User: Which surface does this 87-residue minibinder cover? Its target is a response regulator from the DPANN group, possibly a single domain of it.

Target: MDEKGKILVAIVGSHVDTVTEISNYLETHGFKTVWAYLGNEAVPLCQSTHPDLIIMDVVMSGMGGFEVAKILPNQKFLFMTAMDELENKASTFRNSIGLIKKPIDFEELESKIKKHFKIPMKSIA

Starting binder: MSRAERRAAYVRRLFPGMLAAYDQLSPADRAELAEPIERFADAAARFRRSIGASLEERRRLHGEAARAYREYEAREREVLRRRGLPV

Folding the sequences together gives this model.
């Protein structure tokens, strides 16, 4: 958690607009965020910020998201990909909380994160 | 290799698919996009070099990269439209 008790979420993805959209959504919904563009940047990002969760693109140039998850076995991951066939592989990682398909459904994203951290969803007024 | 070619190679390496339409353009049309690509590459590099900086500083630098990306897209779309190519 960050210094204000907010959950810190790292977003690692190879498309700047996707990273920006996820960050903006989460920040307006009570989370703090940090970002990187490449999988190999996830290690120093974790060391400097200690995120509670990484949302990680599976398919990136260089080191892919599954490779990063093997390197950081104590870090929790939510994978994201445009490729439907990767959900079974994502579920083989003990440090995975799941996989979300692109284009991102932000209500689904928020629901998965809140369920993992046991945060109540807002009631419809 | 020219500076423009080096910056495009950097972007292509880091952001697969971003330059797909650019890669279909003639050399003359690609030259019109050299400055926007350079601005984006530089902004992305500044963000990447800030990996130990404060959250506020990294947010600001990421915003600059996102803005530069959108400027590149707008310019690319203008070039494509002028050539009667799919936007």
């Amino acid at each position: 958690m960050d210094e204000k008790g907010k959950i810190l979420v790292a977003i690692v993805g190879s498309h700047v607009d996707t990273v920006t959209e996820i960050s903006n959504y989460l920040e307006t919904h009570g989370f703090k965020t940090v970002w990187a563009y490449l999988g190999n940047e996830a290690v120093p990002l974790c060391q400097s910020t200690h995120p509670d969760l990484i949302i990680m693109d599976v398919v990136m140039s260089g080191m892919g998201g599954f490779e990063v998850a093997k390197i950081l076995p104590n870090q929790k991951f939510l994978f994201m990909t445009a490729m439907d066939e990767l959900e079974n592989k994502a579920s083989t990682f003990r440090n995975s909380i799941g996989l979300i398909k692109k284009p991102i459904d932000f209500e689904e994203l928020e629901s998965k994160i809140k369920k993992h951290f046991k945060i109540p969803m807002k009631s419809i007024a | 290799m020219s500076r423009a070619e080096r910056r495009a190679a950097y972007v292509r390496r880091l952001f697969p698919g971003m330059l797909a339409a650019y890669d279909q353009l003639s050399p003359a049309d690609r030259a019109e996009l050299a400055e926007p690509i350079e601005r984006f590459a530089d902004a992305a590099a500044r963000f990447r070099r800030s990996i130990g900086a404060s959250l506020e500083e990294r947010r600001r630098l990421h915003g600059e990269a996102a803005r530069a990306y959108r400027e590149y897209e707008a310019r690319e779309r203008e070039v494509l439209r002028r050539r009667g190519l799919p936007v």

Expert: It covers a strand and the neighboring helices and loops, where aromatic and aliphatic side chains lie among charged ones. Every structure and outcome here is a computed view of the interface, not a laboratory measurement.

User: Each round starts from the best design so far, the parent. What does A65M do in the binder's helix 4?

Expert: A65 only grazes target Y37. The replacement is predicted to be helpful and is kept. Methionine rests against Y37, probably filling space that alanine cannot, although a few contacts elsewhere disappear.

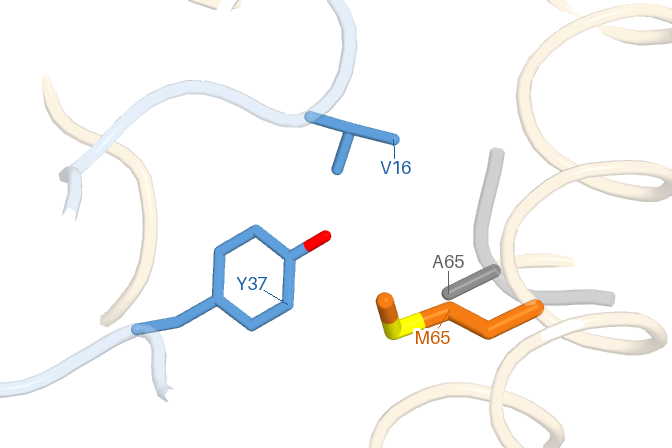
A65M beside target V16 and Y37, with the old side chain gray, the new one orange and target residues blue. Dashes in these pictures mark polar contacts in a single prediction; the discussion ignores those that don't recur across predictions.

User: And E73D, in the same helix?

Expert: E73 sits near target D17, another negative charge. Computed binding goes up, so D73 carries forward. The shorter aspartate has no steady target contact, which likely eases the repulsion.

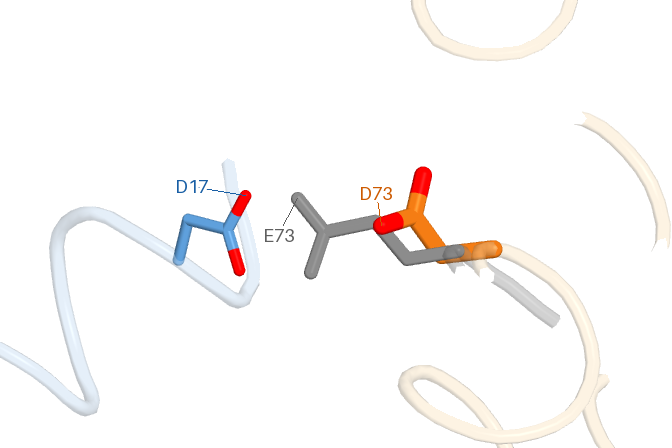
E73D with target D17.

User: What about Y69I, one turn back?

Expert: Y69 lies against target H15, V16 and D17 and hydrogen-bonds to D17. The variant scores far below the parent and is dropped. It cannot be placed reliably on the target, so blaming the lost ring and hydroxyl is only an inference.

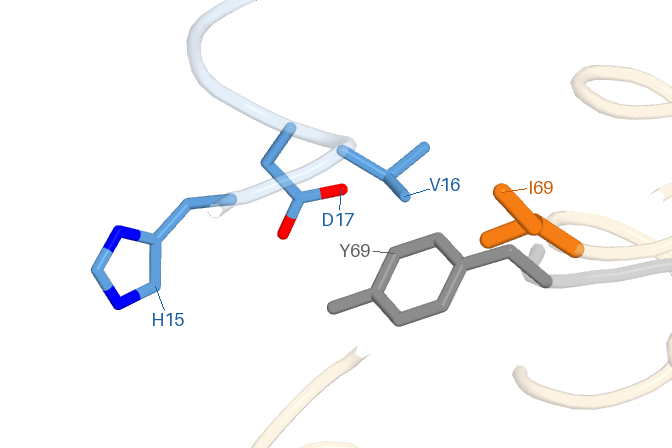
Y69I with target H15, V16 and D17.

User: How does F40Y fare in helix 3?

Expert: F40 touches target V16. Predicted binding is much weaker, and phenylalanine stays. No dependable bound arrangement emerges; perhaps the added hydroxyl is poorly accommodated in nonpolar surroundings.

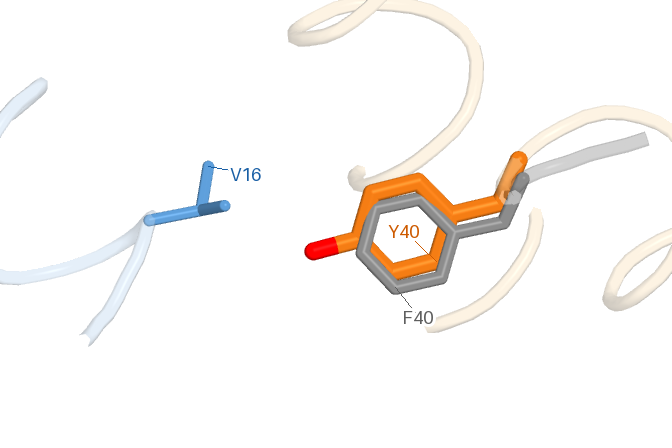
F40Y with target V16.

User: And the same chemistry in a binder loop, F15Y?

Expert: F15 contacts target V16 and Y37. This replacement is predicted to be harmful and is set aside. Tyrosine keeps Y37 but loses V16, suggesting that the hydroxyl shifts the ring.

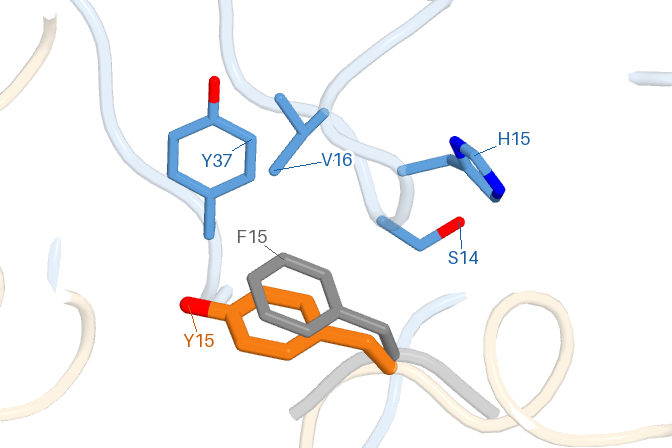
F15Y with target S14, H15, V16 and Y37.

User: What happens with A44M in helix 3?

Expert: A44 has no consistent contact with the target. Computed binding goes up sharply, and M44 joins the parent. It reaches target Y37, plausibly adding nonpolar cover to that ring. Binder F15 also gains target S14 and binder M65 gains target V16, while binder M18 leaves target H15 and V16.

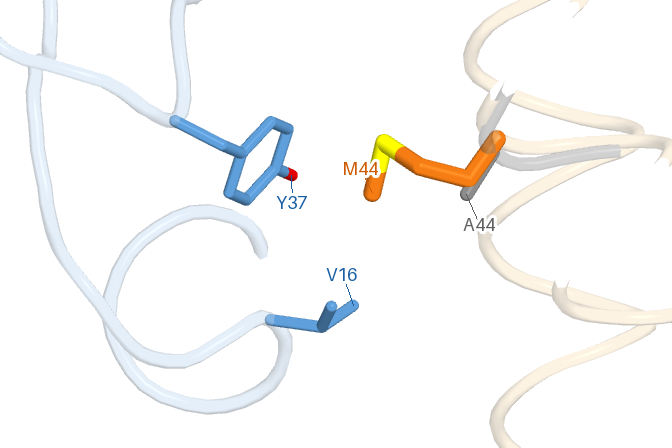
A44M with target V16 and Y37.

User: What about L55Q in helix 4?

Expert: L55 brushes target K32, V34 and T49. The replacement is predicted to be harmless but brings no gain, so leucine remains. Glutamine hydrogen-bonds to K32, which may merely replace bonds both would make with water.

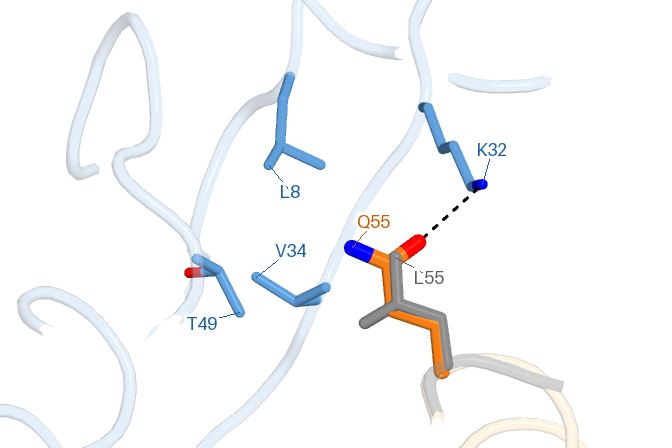
L55Q with target L8, K32, V34 and T49.

User: And R48L in helix 3?

Expert: R48 lies against target E41 and forms a salt bridge with it. The variant scores far below the parent and is discarded. Leucine only skims target Y37 and E41, while binder M44 loses target Y37 and binder I51 loses target P44. The charge pair probably helps seat the surrounding side chains.

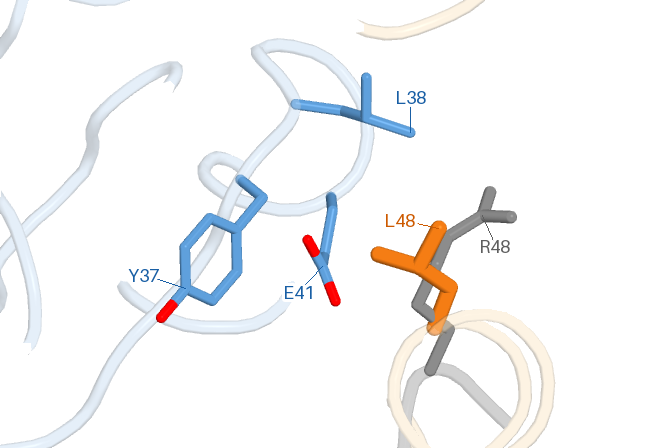
R48L with target Y37, L38 and E41.

User: What does F47Y do next door?

Expert: F47 nestles against target W35 and Y37. Predicted binding is weaker, so the parent stands. Tyrosine keeps both contacts and hydrogen-bonds to the W35 backbone, while binder R58 loses its bond to that backbone. The hydroxyl may cost more to bury than this exchange repays.

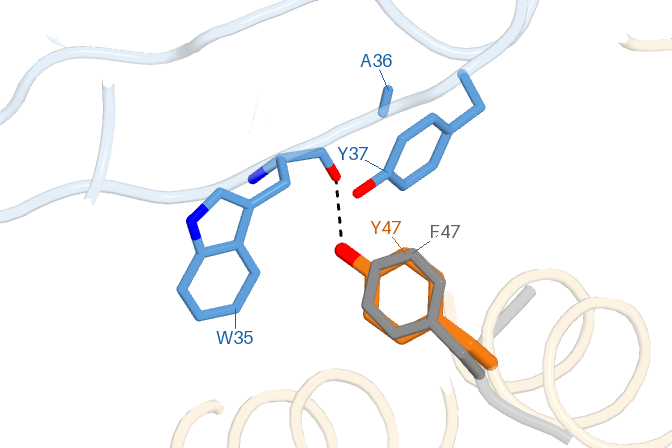
F47Y with target W35, A36 and Y37.

User: How does F15Y fare on the parent carrying M44?

Expert: Here F15 touches target S14 and Y37. Computed binding goes down again, and F15 stays. Tyrosine trades S14 for target L38, and binder Y69 loses its hydrogen bond to target D17. Binder M18 and Y69 gain other contacts, apparently without offsetting the disturbance.

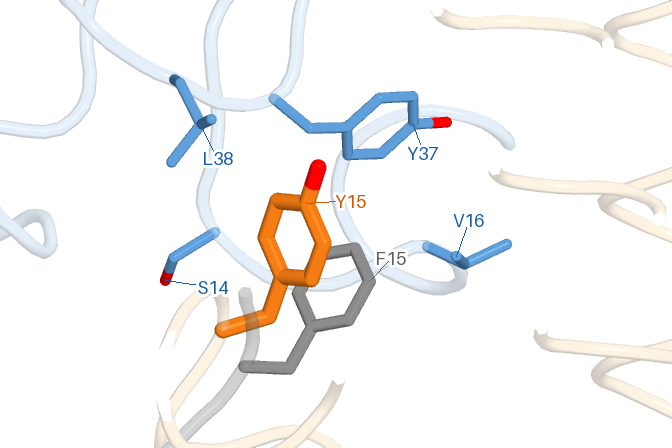
F15Y with target S14, V16, Y37 and L38.

User: What about reversing a charge in helix 4 with R58E?

Expert: R58 hydrogen-bonds to the backbone of target W35. The variant scores about level with the parent and is not adopted. Glutamate bonds to target S48 instead, and binder R59 settles against target K32, possibly compensating for the lost bond.

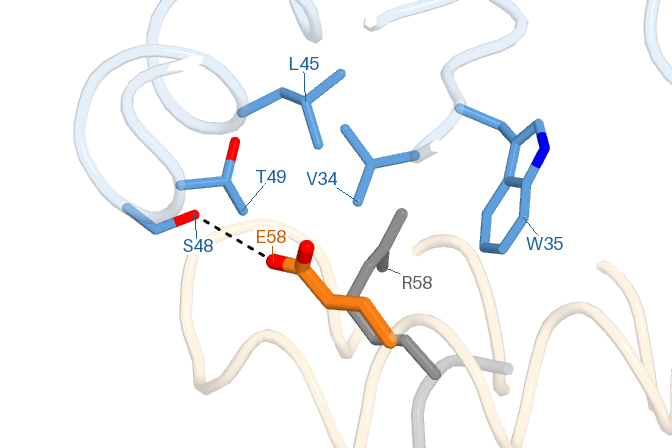
R58E with target V34, W35, L45, S48 and T49.

User: And L14K in helix 1?

Expert: L14 leans on target L38. The replacement is predicted to be very harmful, so leucine is retained. Lysine scarcely reaches target Y37 and L38, likely because its charge suits this nonpolar spot poorly. Nearby contacts rearrange too, and binder Y69 loses its bond to target D17.

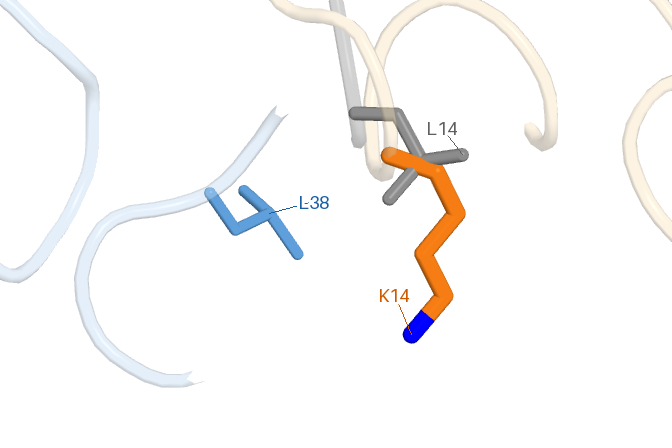
L14K with target L38.

User: What does Y69L do in helix 4?

Expert: In this parent, Y69 contacts target V16 and D17 and hydrogen-bonds to the latter. Computed binding goes down steeply, and tyrosine stays. Leucine holds only V16, and binder D73 now sits near the like-charged D17. Together with Y69I, this suggests that hydrophobic bulk cannot replace tyrosine's reach and hydroxyl.

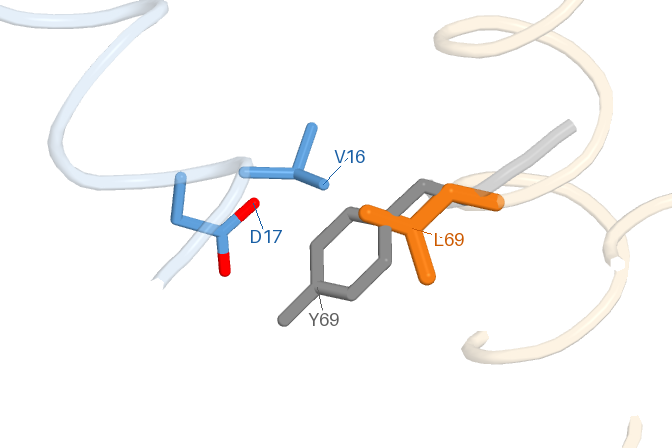
Y69L with target V16 and D17.

User: How about the loop replacement P16S?

Expert: P16 makes glancing contact with target S61. The variant scores below the parent and is left behind. Serine has no lasting target contact, and binder D73 approaches target D17. The contacts explain little, though proline's rigidity may help shape the loop.

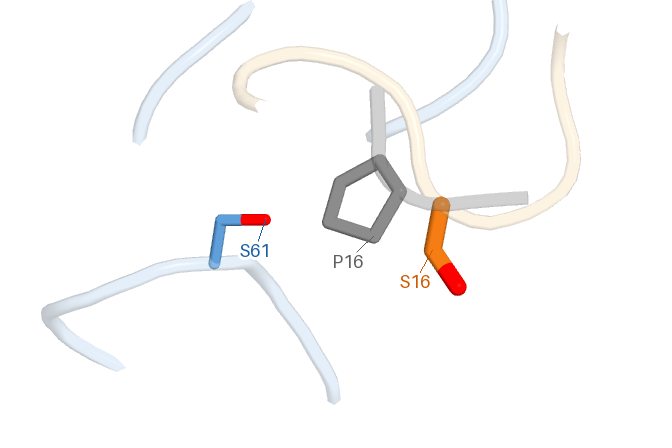
P16S with target S61.

User: And M44D in helix 3?

Expert: M44 rests on target Y37. Predicted binding is weaker, so methionine remains. Aspartate makes no steady contact, binder F15 loses target S14, and binder M65 loses target V16. As with alanine, the side chain seems to lack the nonpolar length to reach Y37.

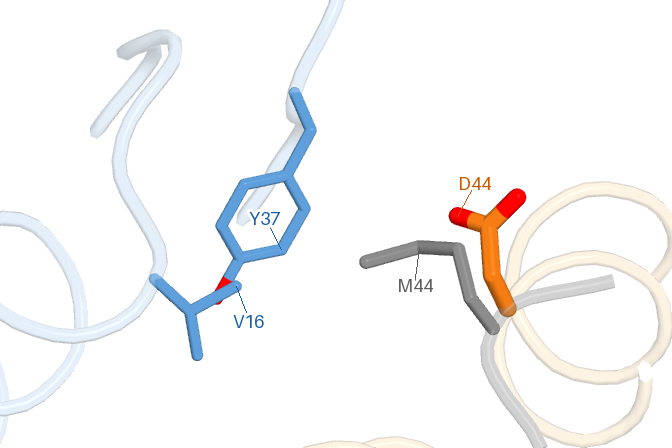
M44D with target V16 and Y37.

User: What about a round combining G17D in the loop with R58H in helix 4?

Expert: G17 has no stable target contact, while R58 bonds to the backbone of target W35. The pair is predicted to be helpful, and both are kept. Binder D17 also has no stable contact. H58 preserves the backbone bond and adds packing against target V34 and W35. Binder R59 gains target K32, while binder F40 loses target V16. Histidine's fit along the strand is a plausible cause, but neither replacement is tested alone.

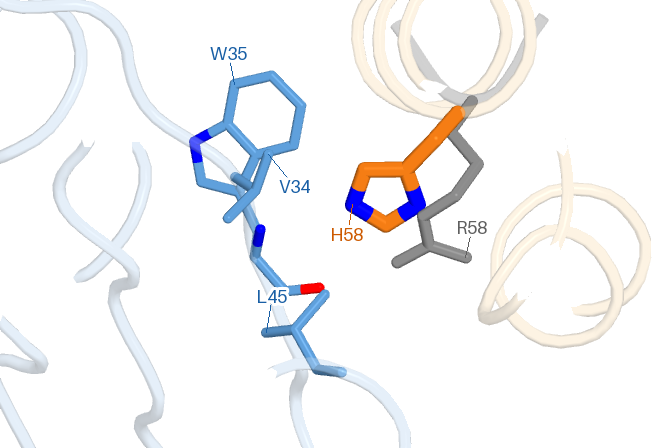
R58H with target V34, W35 and L45.

User: And L55M in helix 4?

Expert: L55 still lightly touches target K32, V34 and T49. Computed binding is essentially unchanged, and the parent stands. Methionine sits more fully against V34 and T49, and binder F40 regains target V16, so extra contact apparently need not bring a gain.

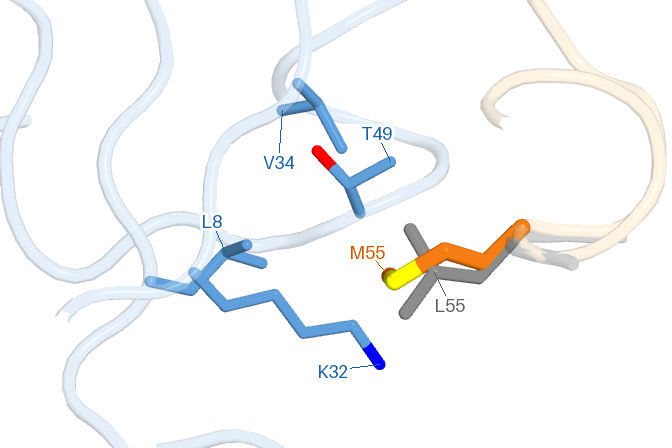
L55M with target L8, K32, V34 and T49.

User: Which design comes out best overall?

Expert: The one carrying G17D, A44M, R58H, A65M and E73D. It scores far above the start, and its interface is predicted with confidence.

Its sequence: MSRAERRAAYVRRLFPDMLAAYDQLSPADRAELAEPIERFADAMARFRRSIGASLEEHRRLHGEMARAYREYDAREREVLRRRGLPV

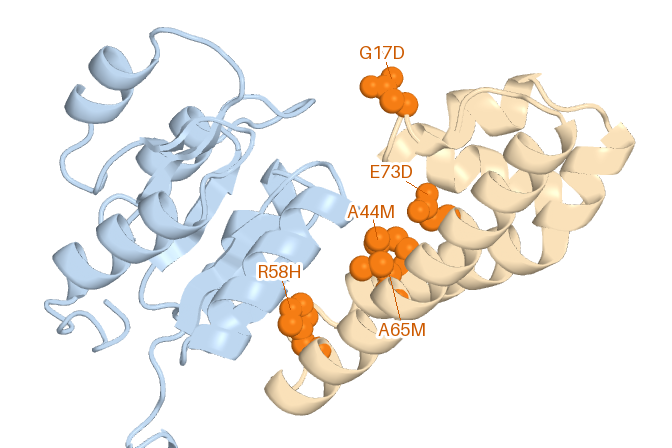
The whole final complex, with the target pale blue, the binder pale orange and side chains that differ from the start as orange spheres.

User: What does this target want from a binder?

Expert: The predictions favor nonpolar cover over target V16, W35, Y37 and L38. The binder supplies it with leucine at 14, phenylalanines at 15 and 47, and methionines at 44 and 65, while I51 covers target P44 and L45.

They also favor specific polar partners: binder Y69 for target D17, and binder R48 for target E41. In the best model, binder H58 bonds to the target W35 backbone, binder H62 to target Y37, and binder R59 pairs with target E27, though positions 59 and 62 are never varied. Position 55 tolerates both glutamine and methionine.

On the binder, the predictions argue against adding hydroxyls to F15, F40 or F47, placing lysine at 14 or aspartate at 44, swapping P16 for serine, trading R48 or Y69 for aliphatic side chains, and extending an acid from position 73 toward target D17.